Biochemist: The target is a response regulator transcription factor from Sphingobacterium.

Target sequence: MKEVKMAVILDDEKLFANSFSLLLEKYKIFEHVLVFNQFNEMINYLIQEERKNIHFFLDYFLGDNNGASVLQDIKRLAKHSHFIFLSSTTSPHIIHNMLQVRPNGIISKSCEISSLIACIKAVEINELYIEESLKVLIDNAHKDSIVFSQREIQLLYLFMSGLSIAQAAEKACLSTHTIITYRKKMMAKANCHSIVQLLKIAKDHGIIN

Starting binder: MDPDLAPYYNLLVKFFGENPDTYDRTLAEFERRVAAGAAGYSPREQRIARAILREARKIQEALA

Folding the sequences together gives this model.
Amino acid sequence: MKEVKMAVILDDEKLFANSFSLLLEKYKIFEHVLVFNQFNEMINYLIQEERKNIHFFLDYFLGDNNGASVLQDIKRLAKHSHFIFLSSTTSPHIIHNMLQVRPNGIISKSCEISSLIACIKAVEINELYIEESLKVLIDNAHKDSIVFSQREIQLLYLFMSGLSIAQAAEKACLSTHTIITYRKKMMAKANCHSIVQLLKIAKDHGIIN
Amino acid sequence: MDPDLAPYYNLLVKFFGENPDTYDRTLAEFERRVAAGAAGYSPREQRIARAILREARKIQEALA
């Protein structure tokens, strides 16, 4: 008789989260699967939850937050749990940033079912699991790549959307001085002299769409 | 294949092959969850959900 296991899904794309929940329930690995579409809703639940050995399936992009920035808070609330990022991107920069916060697993949202099962088994014995297709992308890109943090990538998307510096600062909840400093650092990193050049380089390198 | 469907394709196509005895029940549950969330889904999500259901019904009919 297997122990009762719980999974928690955090993803703001409701259709995916509900579909993934059905998948997890169907394979009978987890008797309880909870879906949260907002980080604060999940945190409020976890404050009251005493259960251990939760498998977290975390989308990396969570509106104004990302999984890297909040993982420490989740780890404090859910001791002895397993933390798996679901990646919607193959960007080596974003996957590298996922690794920096030491998750138990990283798999693609488009993964094969066999990869999902292998991930769950590996994290249960405290082994890091990275889906093979994502490993290959990291290995192939590690030399000579331009590395941007998840905050820098967020700002690149704001700039690409046509927002002014003031509008981007408001949306990111940062001062305009801070935005200008980020832009300067990113241009230095890319060895370029304008935001237009920066966006072109980022697109050419597959850092943004 | 439509890149918006790619995250769902393995859920849809592989699931049947591994769980044929439960496919109809699982499809019915998926349809129920889509219906329950339809007012809260974005237009993009609604288009994806309709496409997923069309593909799942083709598979179901092909096996009838």
């Amino acid at each position: 008789m297997k122990e009762v296991k719980m999974a928690v899904i955090l993803d703001d794309e409701k259709l995916f989260a509900n579909s993934f929940s059905l998948l997890l329930e169907k394979y009978k690995i987890f008797e309880h699967v909870l879906v949260f579409n907002q980080f604060n809703e999940m945190i409020n639940y976890l404050i009251q939850e005493e259960r251990k050995n939760i498998h977290f399936f975390l989308d990396y992009f969570l509106g104004d937050n990302n999984g890297a920035s909040v993982l420490q808070d989740i780890k404090r609330l859910a001791k002895h749990s397993h933390f798996i990022f679901l990646s919607s991107t193959t960007s080596p920069h974003i996957i590298h940033n996922m690794l920096q916060v030491r998750p138990n697993g990283i798999i693609s949202k488009s993964c094969e079912i066999s990869s999902l099962i292998a991930c769950i088994k590996a994290v249960e014995i405290n082994e890091l699991y990275i889906e093979e297709s994502l490993k290959v992308l990291i290995d192939n890109a590690h030399k000579d790549s331009i590395v941007f943090s998840q905050r820098e990538i967020q700002l690149l998307y704001l700039f690409m959307s046509g927002l002014s510096i003031a509008q981007a600062a408001e949306k990111a909840c940062l001062s305009t001085h801070t935005i200008i400093t980020y832009r300067k650092k990113m241009m230095a990193k890319a060895n370029c002299h304008s935001i237009v050049q920066l966006l072109k380089i980022a697109k050419d390198h597959g850092i943004i769409n | 294949m439509d890149p918006d469907l790619a995250p769902y394709y393995n859920l849809l196509v592989k699931f049947f092959g591994e769980n044929p005895d439960t496919y109809d029940r699982t499809l019915a549950e998926f349809e129920r969850r889509v219906a329950a969330g339809a007012a809260g889904y974005s237009p993009r999500e609604q288009r994806i959900a309709r496409a997923i259901l069309r593909e799942a019904r083709k598979i179901q009919e092909a096996l009838a």

Structural biologist: The structures and the changes in binding described here are all predicted, not measured.

Biochemist: If we make Tyr41→Asp in the binder, do we lose affinity?

Structural biologist: Yes, predicted affinity falls sharply. Tyr41 lies against target Lys14 and Leu15 and hydrogen-bonds to target Asn18, whereas the variant has no reliable placement. A short, charged aspartate probably cannot replace the ring's reach and packing.

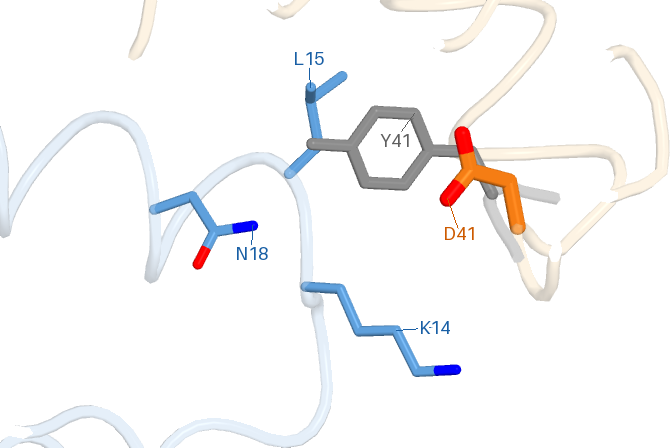
Tyr41→Asp beside target Lys14, Leu15 and Asn18, with the old side chain gray, the new one orange and target residues blue. Here and below, any dashes link polar atoms that lie close in one sampled model; the text counts only contacts that most of the models share.

Biochemist: Is Glu45→Arg a gain or a loss for binding?

Structural biologist: A large predicted loss, with no dependable pose. Although Glu45 sits near the like-charged target Glu13, it hydrogen-bonds to the backbone of target Lys14 and Leu15. They begin a helix, where free amide groups likely welcome a carboxylate but not arginine.

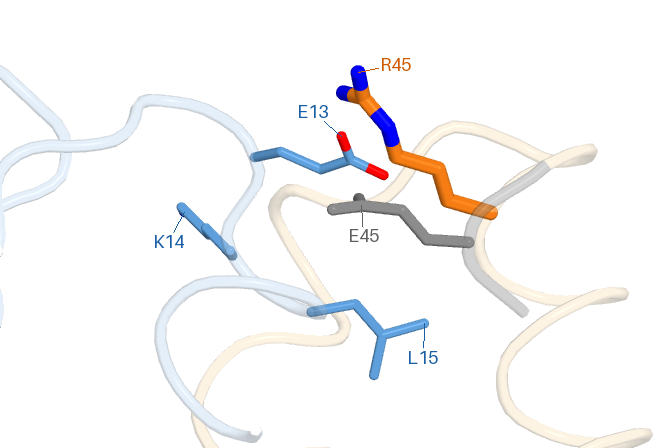
Glu45→Arg near target Glu13, Lys14 and Leu15.

Biochemist: Are Glu29→Gln, Arg44→Leu and Glu45→Asn together harmful or helpful?

Structural biologist: Very harmful, the prediction says, and the binder's position becomes uncertain. Glu29 rests on target Leu22, Arg44 forms a salt bridge with target Glu13, and Glu45 holds the target backbone. Any of these changes could be responsible.

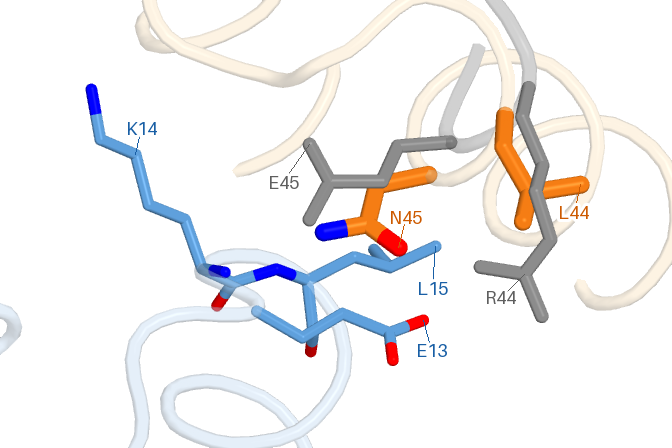
Glu45→Asn and Arg44→Leu laid onto the earlier pose, by target Glu13, Lys14 and Leu15.

Biochemist: Do we lose affinity with Leu11→Trp, Glu45→Leu and Ala49→Glu?

Structural biologist: Yes, heavily in the model, and no convincing complex emerges. Leu11 touches target Leu23, and Ala49 touches target Leu15. Added bulk or charge may suit these greasy spots poorly, and leucine cannot make Glu45's hydrogen bonds, but the effects are inseparable.

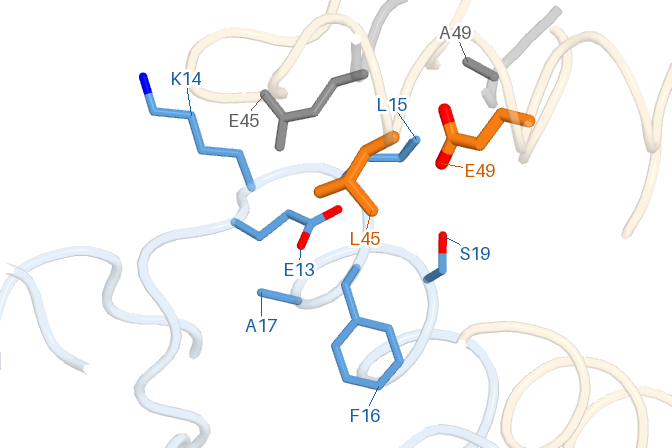
Glu45→Leu and Ala49→Glu laid onto the earlier pose, near target Glu13, Lys14, Leu15 and Phe16.

Biochemist: Is Glu45→Tyr alone a gain or a loss?

Structural biologist: A steep computed loss, again without a trustworthy pose. A bulky, neutral ring presumably cannot grip the target backbone as the carboxylate does.

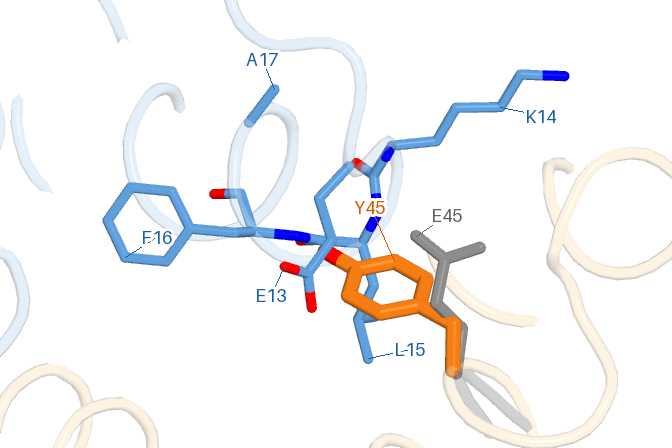
Glu45→Tyr laid onto the earlier pose, beside target Glu13 through Ala17.

Biochemist: Is Arg33→Met harmful or helpful?

Structural biologist: Helpful, by prediction. In the binder's second helix, Arg33 touches target Leu22, bonds to the backbone of target Asn18 and pairs with target Glu25. Methionine gives up those polar links and lies against target Asn18, Ser19 and Leu22, suggesting that packing matters more here than charge. This design becomes the baseline.

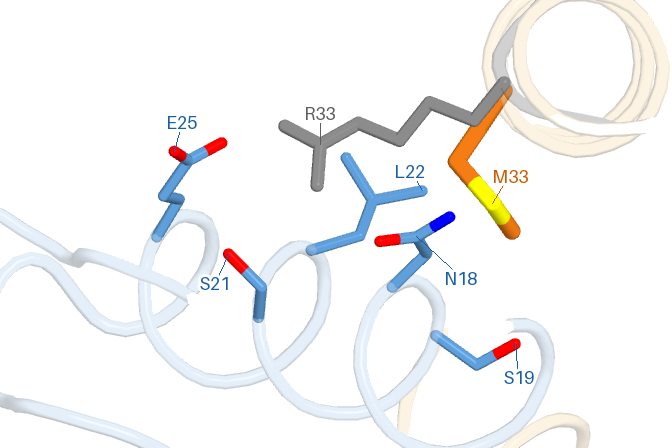
Arg33→Met with target Asn18, Ser19, Ser21, Leu22 and Glu25.

Biochemist: If we make Phe15→Met, Glu29→Asn and Glu45→Ala, does affinity drop?

Structural biologist: Yes, the predicted drop is severe, leaving no credible pose. Phe15 covers target Leu22, Leu23 and Lys26, and Glu29 touches target Leu22. Losing the ring could hurt, but Glu45's carboxylate disappears too, so the blame cannot be assigned.

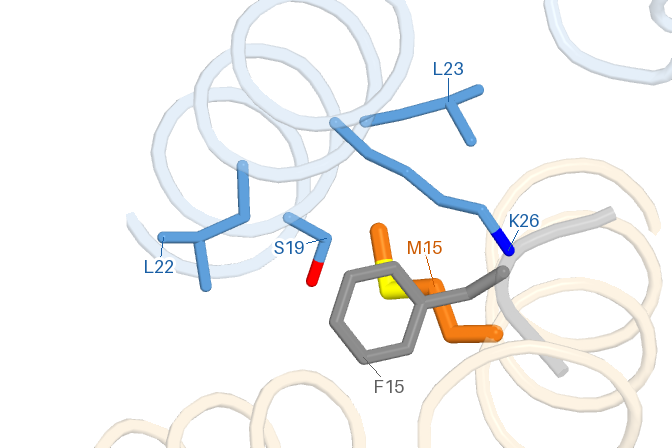
Phe15→Met near target Ser19, Leu22, Leu23 and Lys26.

Biochemist: Is Leu12→Phe a gain or a loss?

Structural biologist: A predicted gain. Neither side chain keeps a steady hold on the target, so the effect may be indirect. Binder Phe16 now meets target Leu23 and Lys26, and binder Pro7 meets target Lys109, while binder Phe15 loses some packing. Phe12 joins Met33 in the baseline.

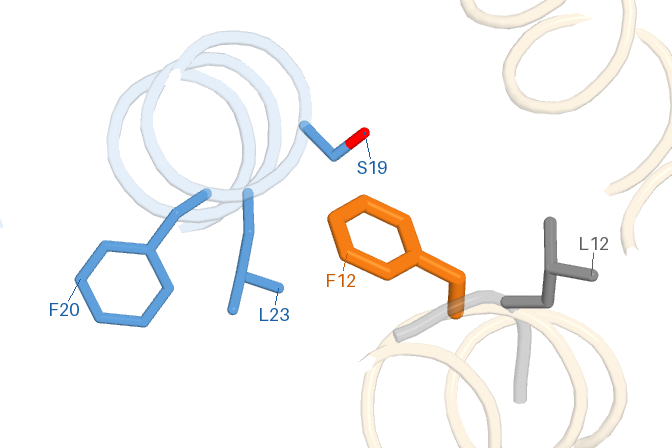
Leu12→Phe with target Ser19, Phe20 and Leu23.

Biochemist: Is Glu29→Gln by itself harmful or helpful?

Structural biologist: Very harmful in the model. In this baseline, Glu29 forms a salt bridge with target Lys26. Glutamine hydrogen-bonds to that lysine and touches target Leu22, but is neutral, so the missing charge is the likely cost.

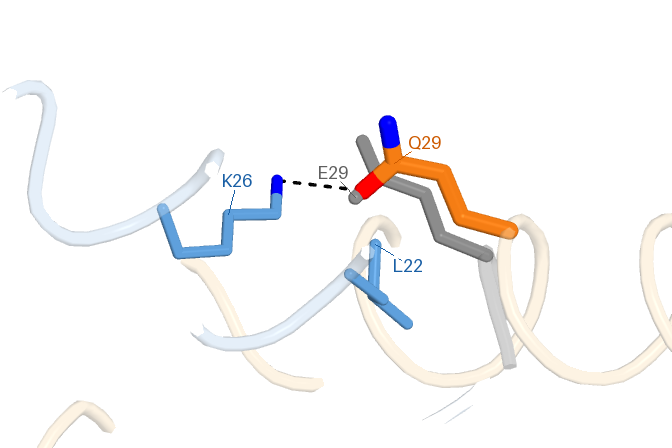
Glu29→Gln beside target Leu22 and Lys26.

Biochemist: Does Pro43→Ser cost us affinity?

Structural biologist: Yes, computed affinity falls. Neither residue, at the start of the binder's third helix, makes a lasting target contact. Binder Phe16 and Glu29 lose packing on the target, but the contacts don't reveal why.

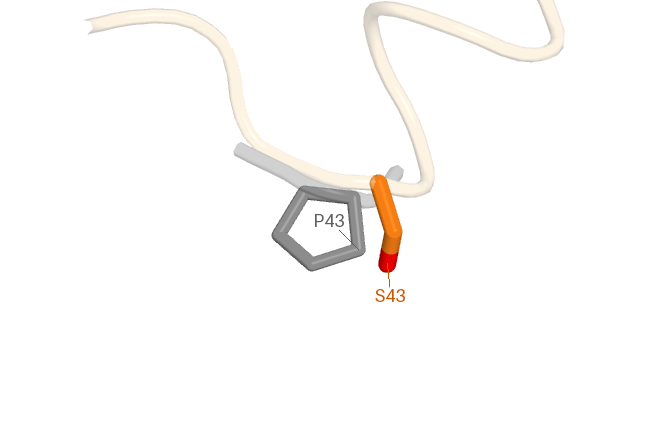
Pro43→Ser, with no target residue close enough to draw.

Biochemist: Is Met33→Thr a gain or a loss?

Structural biologist: A predicted loss. Methionine reaches target Asn18 and Ser19 in this baseline, threonine reaches only the asparagine, and binder Tyr41 loses its hydrogen bond to that residue. The short, branched side chain probably fills the space less well.

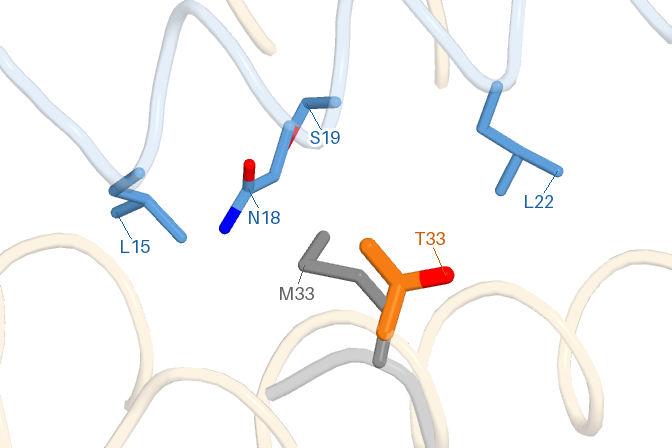
Met33→Thr among target Leu15, Asn18, Ser19 and Leu22.

Biochemist: Are Ala6→Pro, Thr22→Ser and Thr26→Phe together harmful or helpful?

Structural biologist: Helpful, according to the prediction, and the binder shifts on the target. Thr26 only grazes target Lys26, whereas Phe26 settles against target Leu15 and Leu22. Ser22 makes little contact, and Pro6 lacks Ala6's backbone hydrogen bond to target Ser110. Binder Tyr8 gains contact with target Glu13 and Lys109. The new hydrophobic packing is a plausible cause, though no substitution is isolated. All three enter the baseline.

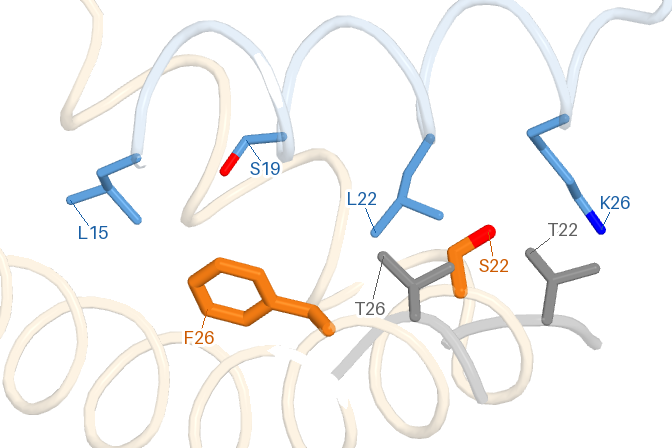
Thr26→Phe and Thr22→Ser, with the old binder laid onto the new pose, near target Leu15, Ser19, Leu22 and Lys26.

Biochemist: If we make Phe16→Ser, Asn19→Met and Phe26→Val, do we lose affinity?

Structural biologist: Yes, predicted affinity plunges and the pose moves. Binder Phe16 rests on target Ser19 and Leu22, and Asn19 on target Lys26, but neither replacement keeps steady contact. Val26 leaves target Leu15 and merely brushes target Leu22 and Lys26. Removing two rings likely strips away packing, though each substitution's share is unknown.

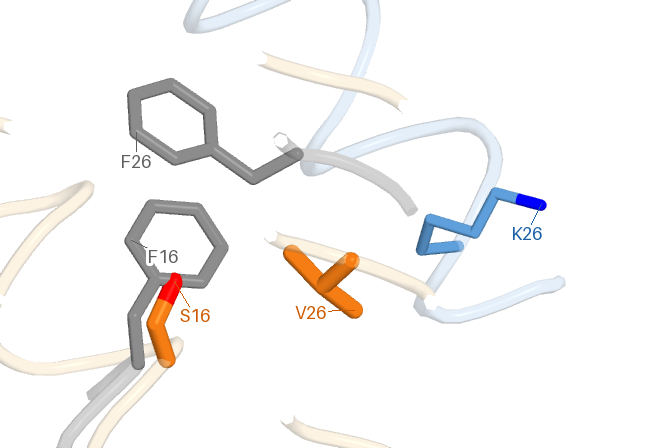
Phe26→Val and Phe16→Ser, with the old binder laid onto the new pose, near target Lys26.

Biochemist: Is Ile48→Tyr a gain or a loss?

Structural biologist: A large computed loss. Both residues touch target Leu15, but with tyrosine, binder Pro7, Phe15 and Phe16 each lose a contact. The bigger ring may nudge the binder out of its fit.

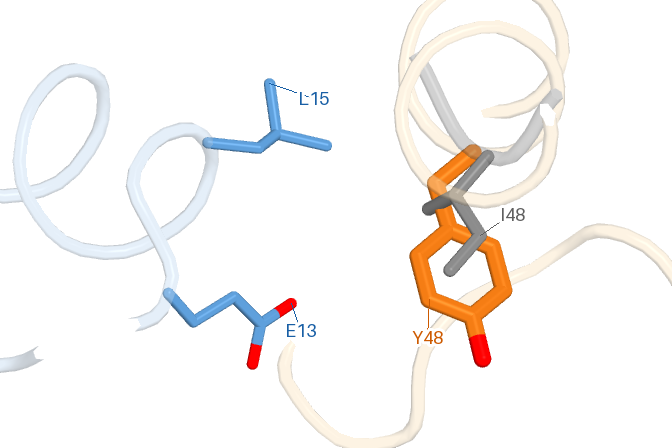
Ile48→Tyr beside target Glu13 and Leu15.

Biochemist: Is Phe26→Trp harmful or helpful?

Structural biologist: Very harmful, by prediction. Tryptophan touches and hydrogen-bonds to target Ser19 but abandons target Leu15 and Leu22. Despite some new contacts elsewhere, it seems too large to sit where phenylalanine does.

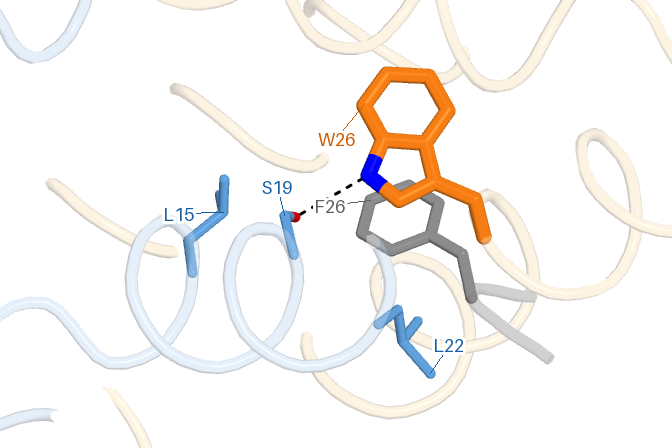
Phe26→Trp among target Leu15, Ser19 and Leu22.

Biochemist: Which design is best overall?

Structural biologist: The one carrying Ala6→Pro, Leu12→Phe, Thr22→Ser, Thr26→Phe and Arg33→Met. It is predicted to bind far better than the starting binder, with a confidently modelled interface.

Its sequence is: MDPDLPPYYNLFVKFFGENPDSYDRFLAEFERMVAAGAAGYSPREQRIARAILREARKIQEALA

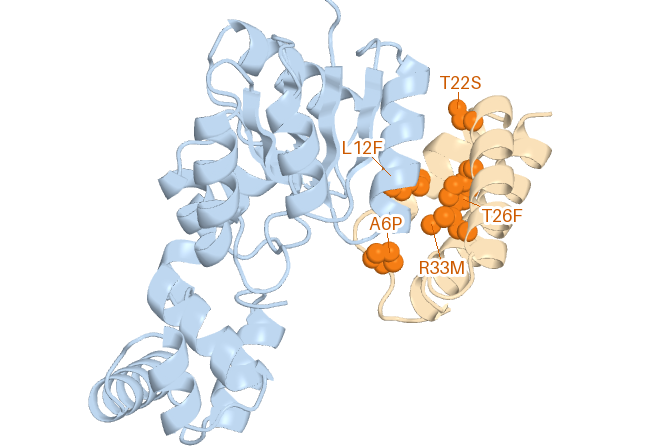
The final complex, with the target pale blue, the binder pale orange and side chains that differ from the start as orange spheres.

Biochemist: What does this target want from a binder?

Structural biologist: The predictions favor hydrophobic cover for the target helix bearing Leu15, Phe16, Phe20, Leu22 and Leu23. Binder phenylalanines 12, 15, 16 and 26 supply much of it, with Phe12 touching the target directly in the final pose. Tyr8 and Leu11 add to it, while the compact Ile48 and Ala49 sit against target Leu15.

They also favor polar anchors on the binder: Glu45 against the backbone of target Lys14 and Leu15, Tyr41 bonding to target Asn18, and Glu29, which ends up at that same asparagine. Binder Arg44, Arg25 and Asp21 pair with target Glu13, Glu25 and Lys26, respectively, though none is tested alone. Binder position 33 does best with a long, uncharged methionine, and position 43 prefers proline to serine.

The predictions argue against replacing the binder's Glu45 despite its like-charged neighbor, neutralizing Glu29, putting aspartate at 41, or oversizing its side chains with tryptophan at 26 or tyrosine at 48.